A tryptophan, the only one in the gammaproteobacterial transcription modulator YdgT, lay near the protein's C-terminus in a mostly helical site that mixed acidic, basic and nonpolar side chains. A nanobody was modelled against this site, and each mutant was compared with the parent, meaning the best design up to that point. All structures and outcomes here were computed, and none has been tested experimentally.

Target sequence: MDQLYMTVQDYLLKFRKISSLESLEKLFDHLNYTLTDDMDIVNMYRAADHRRAELVSGGRLFDVGQVPQSVWRYVQ

Starting nanobody, numbered sequentially along the chain: EVQLLESGGGEVQPGGSLRLSCAASGFIYRRKLSSWYRQAPGKQREWVSVIIGPRRILYAESVKGRFTISRDNAKNTLYLQMSSLRAEDTAVYYCAKEQSGFPDAPDYWGQGTLVTVKP

Predicted starting complex, target first:
Amino acid sequence: MDQLYMTVQDYLLKFRKISSLESLEKLFDHLNYTLTDDMDIVNMYRAADHRRAELVSGGRLFDVGQVPQSVWRYVQ
Amino acid sequence: EVQLLESGGGEVQPGGSLRLSCAASGFIYRRKLSSWYRQAPGKQREWVSVIIGPRRILYAESVKGRFTISRDNAKNTLYLQMSSLRAEDTAVYYCAKEQSGFPDAPDYWGQGTLVTVKP
């Protein structure tokens, strides 16, 4: 059946167009307010945390599922 | 340091109401799924309610219509308004922090607040 929601990777690509935590949080708040599908929301939350991890790591990019454990302590 | 401090528990008669609070620090609740759990004596901890997003809130069937979850983002505080309380609601209630990057996988818990509904 056709996919009715975007994936974690799809949302991560949206967040990767942003290079500051301030701008990331604005996009996150917008998506959080506008999304209505449970899977879209969960996938967006995962992608936002992933991008937060990248930005606190000096902008280093990680594949989905490959953020080092030590980086997560810096993500609020 | 992540900290979660539950409060508002106590003893109440059947049909009564209580409001639980969970003050959080060390993370930002609006960036996480926000959940309440409970554990009755001799039973496993069970999920009660979750805020998935500002317009999507879910409840366990046993509490629907009686409990209301909410969050004050300015205070970084999660609430559970409990009404029409019953003896089976007696439990220690916990808030949780979801693990960053992994929904449905709590990695921090509060100390819990005891709710006792008298028979």
């Amino acid at each position: 059946m056709d996919q009715l929601y975007m994936t974690v990777q799809d949302y991560l690509l949206k967040f990767r167009k942003i290079s500051s935590l301030e701008s990331l949080e604005k996009l996150f708040d917008h998506l959080n307010y506008t999304l209505t599908d449970d899977m879209d929301i969960v996938n967006m939350y995962r992608a936002a945390d992933h991008r937060r991890a990248e930005l606190v790591s000096g902008g280093r990019l990680f594949d989905v599922g490959q953020v080092p454990q030590s980086v997560w302590r810096y993500v609020q | 340091e992540v900290q979660l401090l539950e409060s508002g528990g106590g003893e109440v008669q059947p049909g009564g109401s209580l409001r639980l609070s969970c003050a959080a620090s060390g993370f930002i609740y609006r960036r996480k799924l926000s959940s309440w759990y409970r554990q009755a004596p001799g039973k496993q901890r069970e999920w009660v309610s979750v805020i998935i997003g500002p317009r999507r809130i879910l409840y366990a069937e046993s509490v629907k219509g009686r409990f209301t979850i909410s969050r004050d983002n300015a205070k970084n505080t999660l609430y559970l308004q409990m009404s029409s309380l019953r003896a089976e609601d007696t439990a220690v209630y916990y808030c949780a922090k979801e693990q960053s990057g992994f929904p449905d996988a709590p990695d921090y818990w509060g100390q819990g607040t005891l709710v006792t509904v008298k028979p």

The first mutant combined Phe27Trp and Arg30Phe in CDR1. Phe27 had grazed target Gln76, while Arg30 had formed a salt bridge with target Asp29. The modelled interface deteriorated, and the parent was kept. The mutant could not be placed reliably, possibly because phenylalanine offered no charge to pair with the aspartate, although the two mutations were not separated.

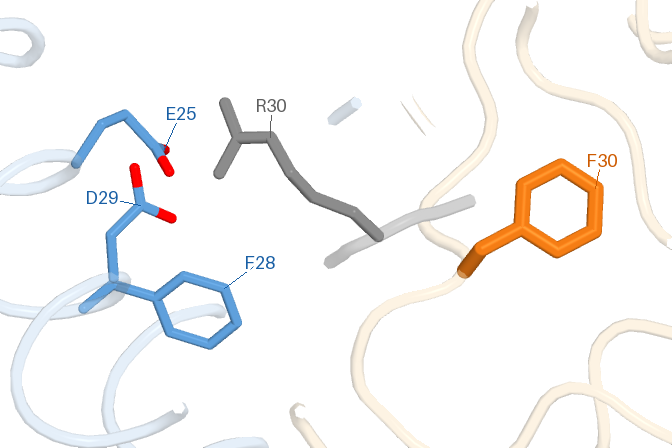
Arg30Phe overlaid on the parent's pose, with the old side chain gray, the new one orange, and target Glu25, Phe28 and Asp29 blue. These views use one predicted model apiece and draw its polar contacts as dashes; a bond that most other predictions lack is treated as absent in the text.

Arg30His changed the same salt-bridging residue, alongside Leu33Trp, where the leucine had rested against target Tyr45. This pair caused a large deterioration and was dropped. Again no dependable pose emerged. Histidine is shorter than arginine and mostly neutral, and tryptophan may have been too bulky for the leucine's place.

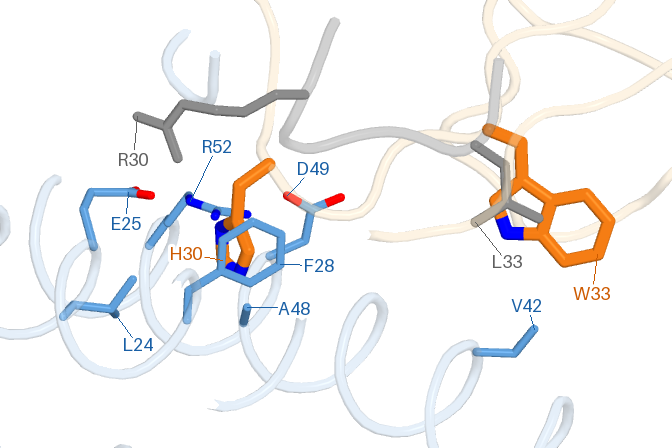
Leu33Trp and Arg30His overlaid on the parent's pose, near target Glu25, Phe28, Val42 and Asp49.

Next came Pro54Tyr in CDR2 and Gly101Asp in CDR3. The proline had leaned on target Asn32, and the glycine's backbone had hydrogen-bonded to target Asp49. The modelled interface improved, making this mutant the parent. Tyr54 lay against target Asn32 and Tyr33, hydrogen-bonded to Asp29, and bonded to Asn32 through its backbone. Asp101 met target Trp72 and formed hydrogen bonds with His50 and the Gly65 backbone. Either larger side chain could have helped by reaching more of the surface.

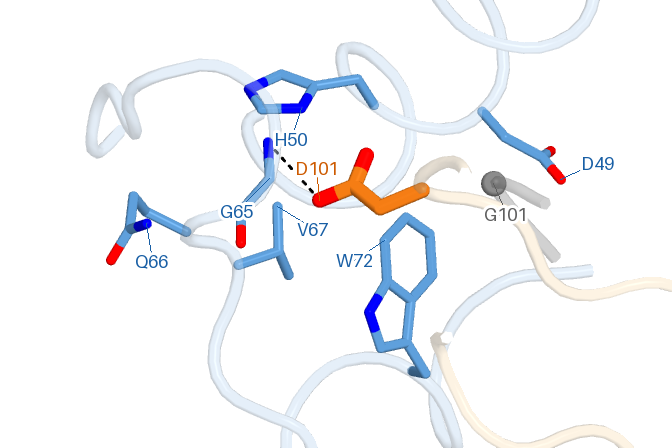
Gly101Asp with target Asp49, His50, Gly65 and Trp72.

Ile52Leu, Ser100Leu and Phe102Asn were made together. In CDR2, Ile52 had contacted target Ile41. In CDR3, Ser100 had brushed target Arg46, Asp49 and Trp72, and Phe102 had lacked a consistent partner. The result was an improvement, and all three were carried forward. Leu52 covered target Asp38 as well as Ile41, Leu100 lay along target Arg46 and made a backbone hydrogen bond to it, and Asn102 stayed free. Broader packing was a plausible cause, but no single mutation could be credited.

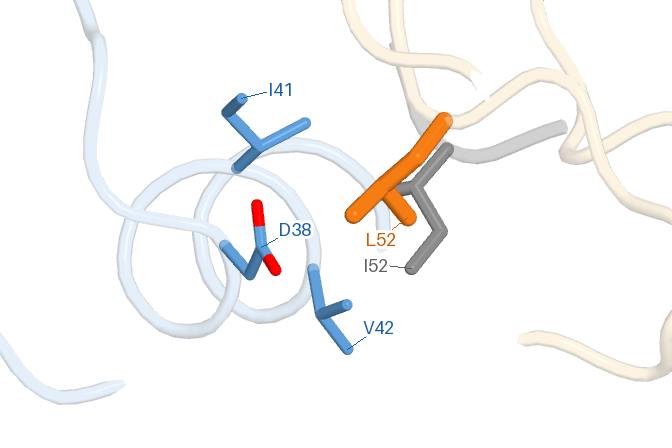
Ile52Leu with target Asp38, Ile41 and Val42.

Gln99Val altered a CDR3 residue that had made no lasting contact with the target. The modelled interface improved, and Val99 joined the parent. The valine found no partner either, but binder Ala105 now packed against target Trp72, while a backbone hydrogen bond from binder Arg30 to target Tyr45 disappeared. Valine's branched side chain restricts the backbone, so it may have acted by shaping the loop.

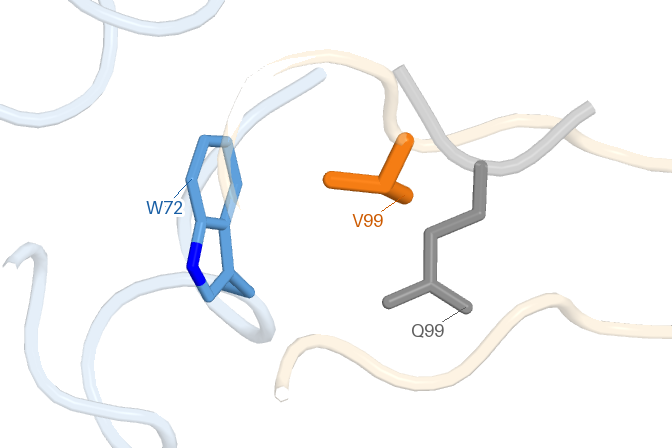
Gln99Val with target Trp72.

CDR2 then received Tyr54Ser, Arg56Val and Leu58Tyr. By now Tyr54 had spread across target Phe28, Asp29, Asn32 and Tyr33. Arg56 had formed a salt bridge with target Asp38, which Leu58 had only skimmed. A sharp deterioration followed, leaving the parent in place. Ser54 hydrogen-bonded to target Asn32, Val56 met target Ile41, and Tyr58 both packed against and hydrogen-bonded to Asp38. These contacts apparently could not make up for the lost ring and charge pair.

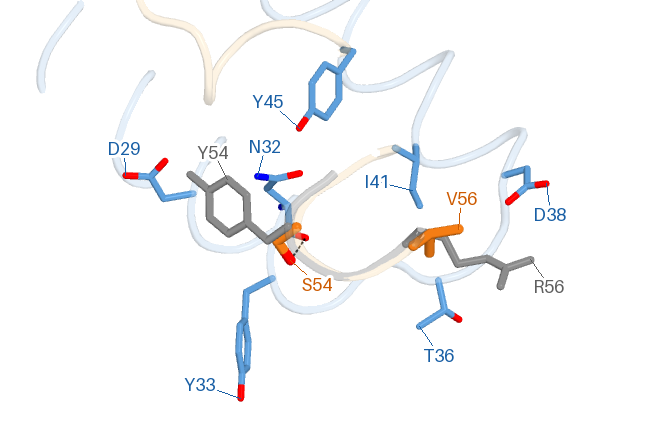
Tyr54Ser and Arg56Val with target Asp29, Asn32, Tyr33, Asp38 and Ile41.

Lys32Arg in CDR1 was paired with Leu100Gly. The lysine had packed against target Asp49 in a salt bridge and bonded to the Gln76 backbone, close to the like charge of target Arg52. Leu100 had retained its backbone bond to target Arg46. The modelled interface deteriorated, so neither mutation was kept. Arg32 preserved the polar contacts but not the packing, and the Gly100 backbone bonded to Asp49 instead. Binder Ala105 also left target Trp72, suggesting that CDR3 had rearranged.

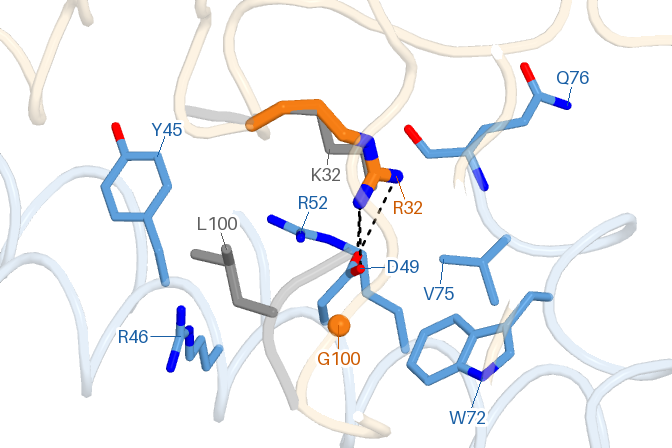
Lys32Arg and Leu100Gly with target Arg46, Asp49, Arg52, Trp72 and Gln76.

Gly53Asn added a side chain where CDR2 had lightly touched target Asn32, Ile41 and Tyr45. The deterioration was severe, and glycine stayed. With no trustworthy pose, the cause could only be inferred: there may have been no room, or the turn may have needed glycine's unusual backbone angles.

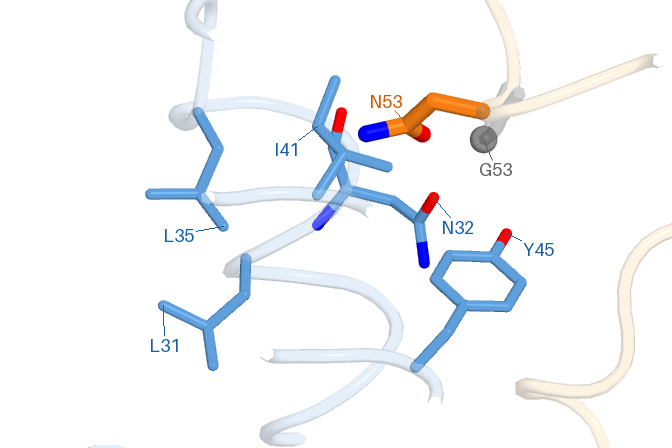
Gly53Asn overlaid on the parent's pose, among target Asn32, Leu35, Ile41 and Tyr45.

Leu100Gly was then made alone, at the residue whose backbone had bonded to target Arg46. The modelled interface deteriorated greatly, and the mutant was discarded. The nanobody took a different pose, with Gly100 merely grazing target Trp72. Glycine probably made the loop too flexible, which would explain how a side chain could matter where the contact came from the backbone.

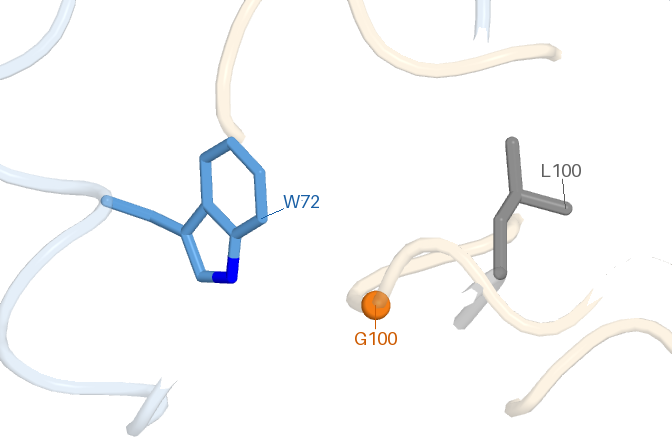
Leu100Gly near target Trp72, with the parent overlaid on the new pose.

At the start of CDR1, Gly26Tyr replaced a residue that had brushed target Val75 and Gln76. It brought a marked deterioration and was not retained. No reliable placement was found, perhaps because the loop could not accommodate a side chain there.

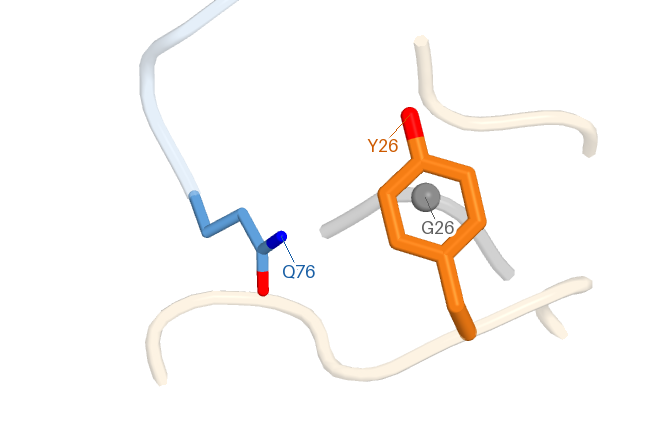
Gly26Tyr overlaid on the parent's pose, beside target Gln76.

Pro103Leu and Asp107Ile both fell in CDR3, where the proline had made glancing contact with target Gly65 and the aspartate had no regular target partner. The modelled interface deteriorated substantially, and the parent stood. Neither new residue engaged the target. Binder Gly53 and Lys97 gained hydrogen bonds, but Tyr54 lost its hold on target Asp29, so a change in CDR3 may have spread across the interface.

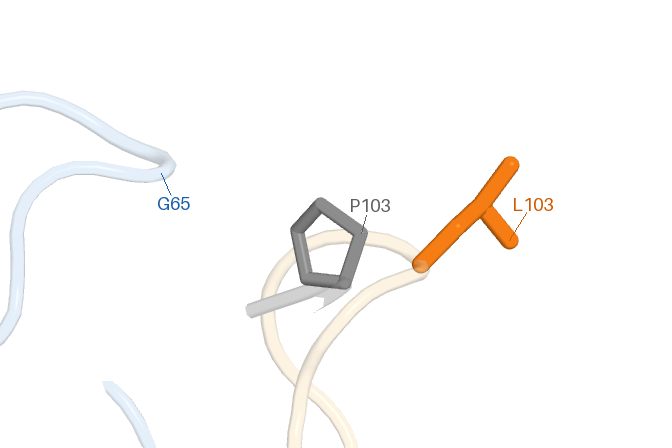
Pro103Leu with target Gly65.

Gly26Leu, Tyr54Gln and Asp101Trp involved all three loops. Gly26 had bordered the target's C-terminus, Tyr54 had covered the patch around target Asp29 and Tyr33, and Asp101 by now had only skimmed target Arg46. This mutant was set aside after a steep deterioration. Its pose was too uncertain to read, though losing the tyrosine or crowding the other two positions could have been responsible.

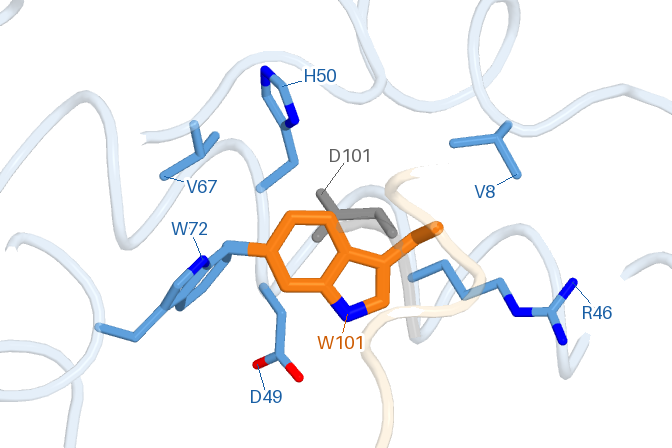
Asp101Trp with target Arg46, Asp49, His50, Val67 and Trp72.

Asp104Gln removed a charge from a CDR3 residue in faint contact with target Gln69. The modelled interface deteriorated heavily, so aspartate remained. Gln104 only brushed target Gly65, while binder Leu33, Leu52 and Arg55 lost packing with target Val42, Ile41 and Tyr33, respectively. The local contacts did not explain so large an effect.

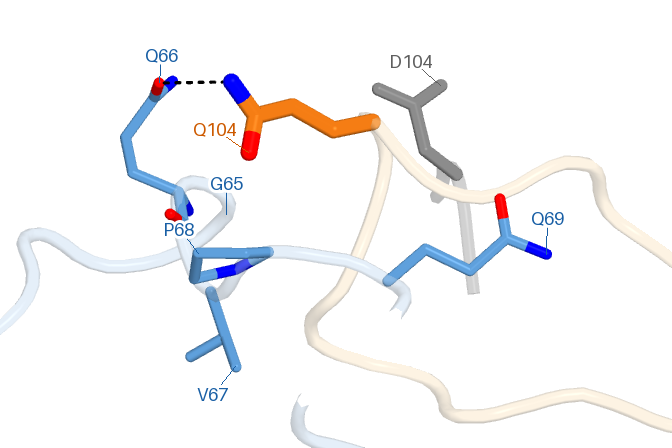
Asp104Gln with the target stretch from Gly65 to Gln69.

Asn102Trp put a large ring at a CDR3 position with no persistent target contact. The deterioration was pronounced, and the parent was unchanged. No credible pose was obtained. Since phenylalanine had occupied this position in earlier parents, a ring as such seemed tolerable, but the larger indole may have disturbed the loop.

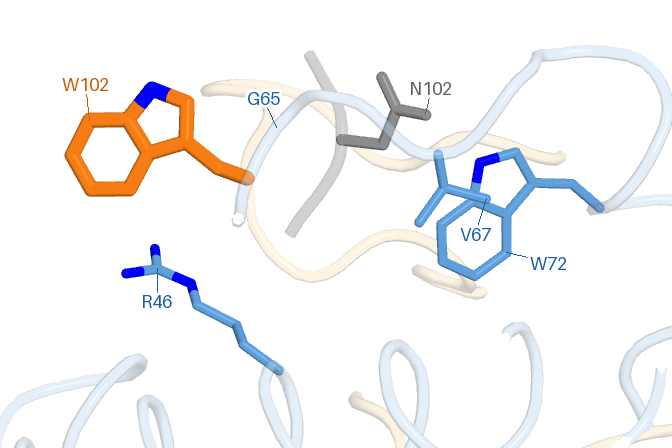
Asn102Trp overlaid on the parent's pose, near target Arg46, Gly65, Val67 and Trp72.

Another mutant carried Phe27Tyr, Ile28Tyr and Tyr54Asp. Both CDR1 residues had lightly touched target Gln76, and Tyr54 had hydrogen-bonded to target Asp29 while packing along its helix. The modelled interface deteriorated sharply, and none of the mutations was adopted. Binder Tyr28 settled against Gln76, but Tyr27 had no stable partner and Asp54 only grazed target Tyr45. The aspartate gave up the ring's packing and may also have been repelled by Asp29.

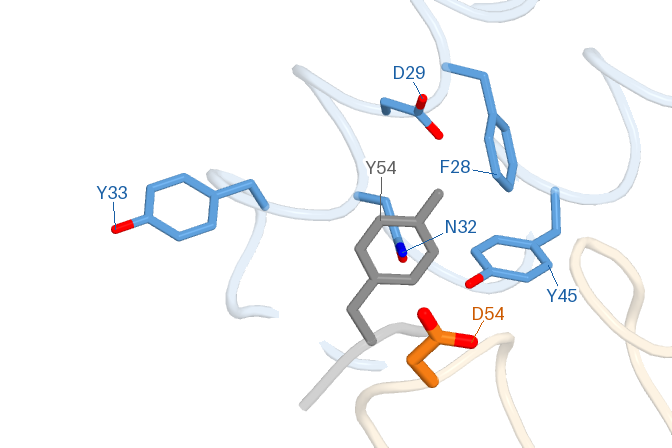
Tyr54Asp with target Phe28, Asp29, Asn32, Tyr33 and Tyr45.

Gly26Ile, Tyr54His and Leu100Phe changed residues that had met the target at its C-terminus, its Asp29 helix and Arg46, respectively. Together they produced a large deterioration. The pose shifted, leaving Ile26 and His54 without steady partners and Phe100 against target Gln69. Binder Glu98 gained a salt bridge with Arg46, but binder Arg30 lost its own with Asp29, and Arg31 and Lys32 lost packing. The new contacts seemingly did not offset the loosening of CDR1 and position 54.

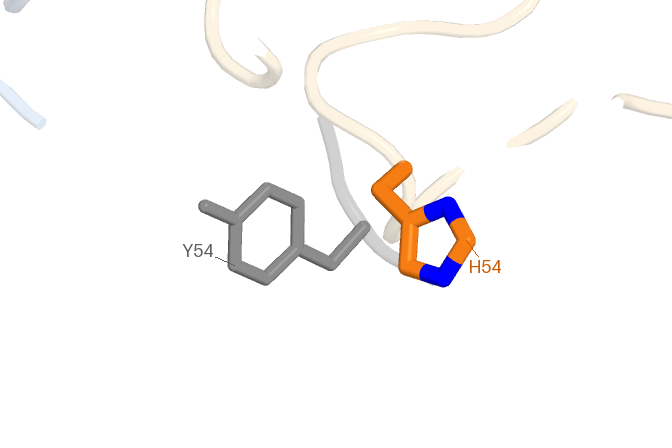
Tyr54His, with the parent overlaid on the new pose.

The best design was therefore the parent carrying Ile52Leu, Pro54Tyr, Gln99Val, Ser100Leu, Gly101Asp and Phe102Asn. Its modelled interface was greatly improved over the start and was predicted with confidence.

Final sequence: EVQLLESGGGEVQPGGSLRLSCAASGFIYRRKLSSWYRQAPGKQREWVSVILGYRRILYAESVKGRFTISRDNAKNTLYLQMSSLRAEDTAVYYCAKEVLDNPDAPDYWGQGTLVTVKP

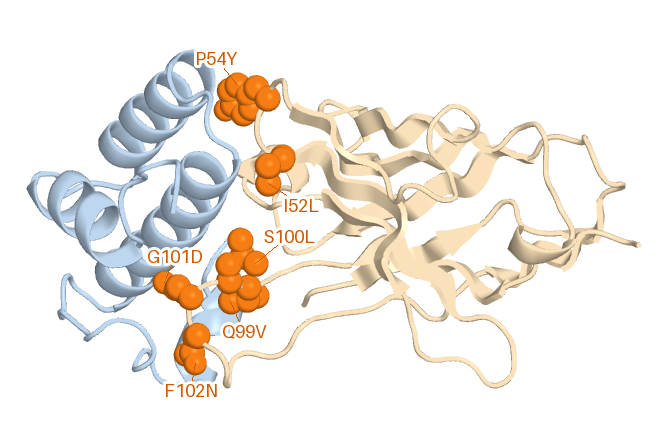
The final complex, with the target pale blue, the nanobody pale orange, and side chains that differ from the start as orange spheres.

Against YdgT, the predictions favored positive side chains facing the site's acids: binder Arg30, Arg31, Lys32 and Arg56 paired with target Asp29, Glu25, Asp49 and Asp38, respectively. Medium-sized nonpolar residues suited the surface between them, with binder Leu33 on target Val42 and Tyr45, and binder Leu52 on target Asp38, Ile41 and Val42. Tyrosine at binder position 54 supplied both broad packing and a hydrogen bond to Asp29, and every mutant that replaced it fared much worse, though each carried other mutations too. In CDR3, the predictions preferred Val99 and Leu100, with the loop's backbone meeting target Arg46 and its Ala105 resting on target Trp72.

They disfavored side chains at binder Gly26 and Gly53, glycine at position 100, tryptophan at 102, glutamine at 104, and combinations that gave up the salt bridges. Residues with little or no target contact deserved as much care as the rest, probably because they set the shape of the loops.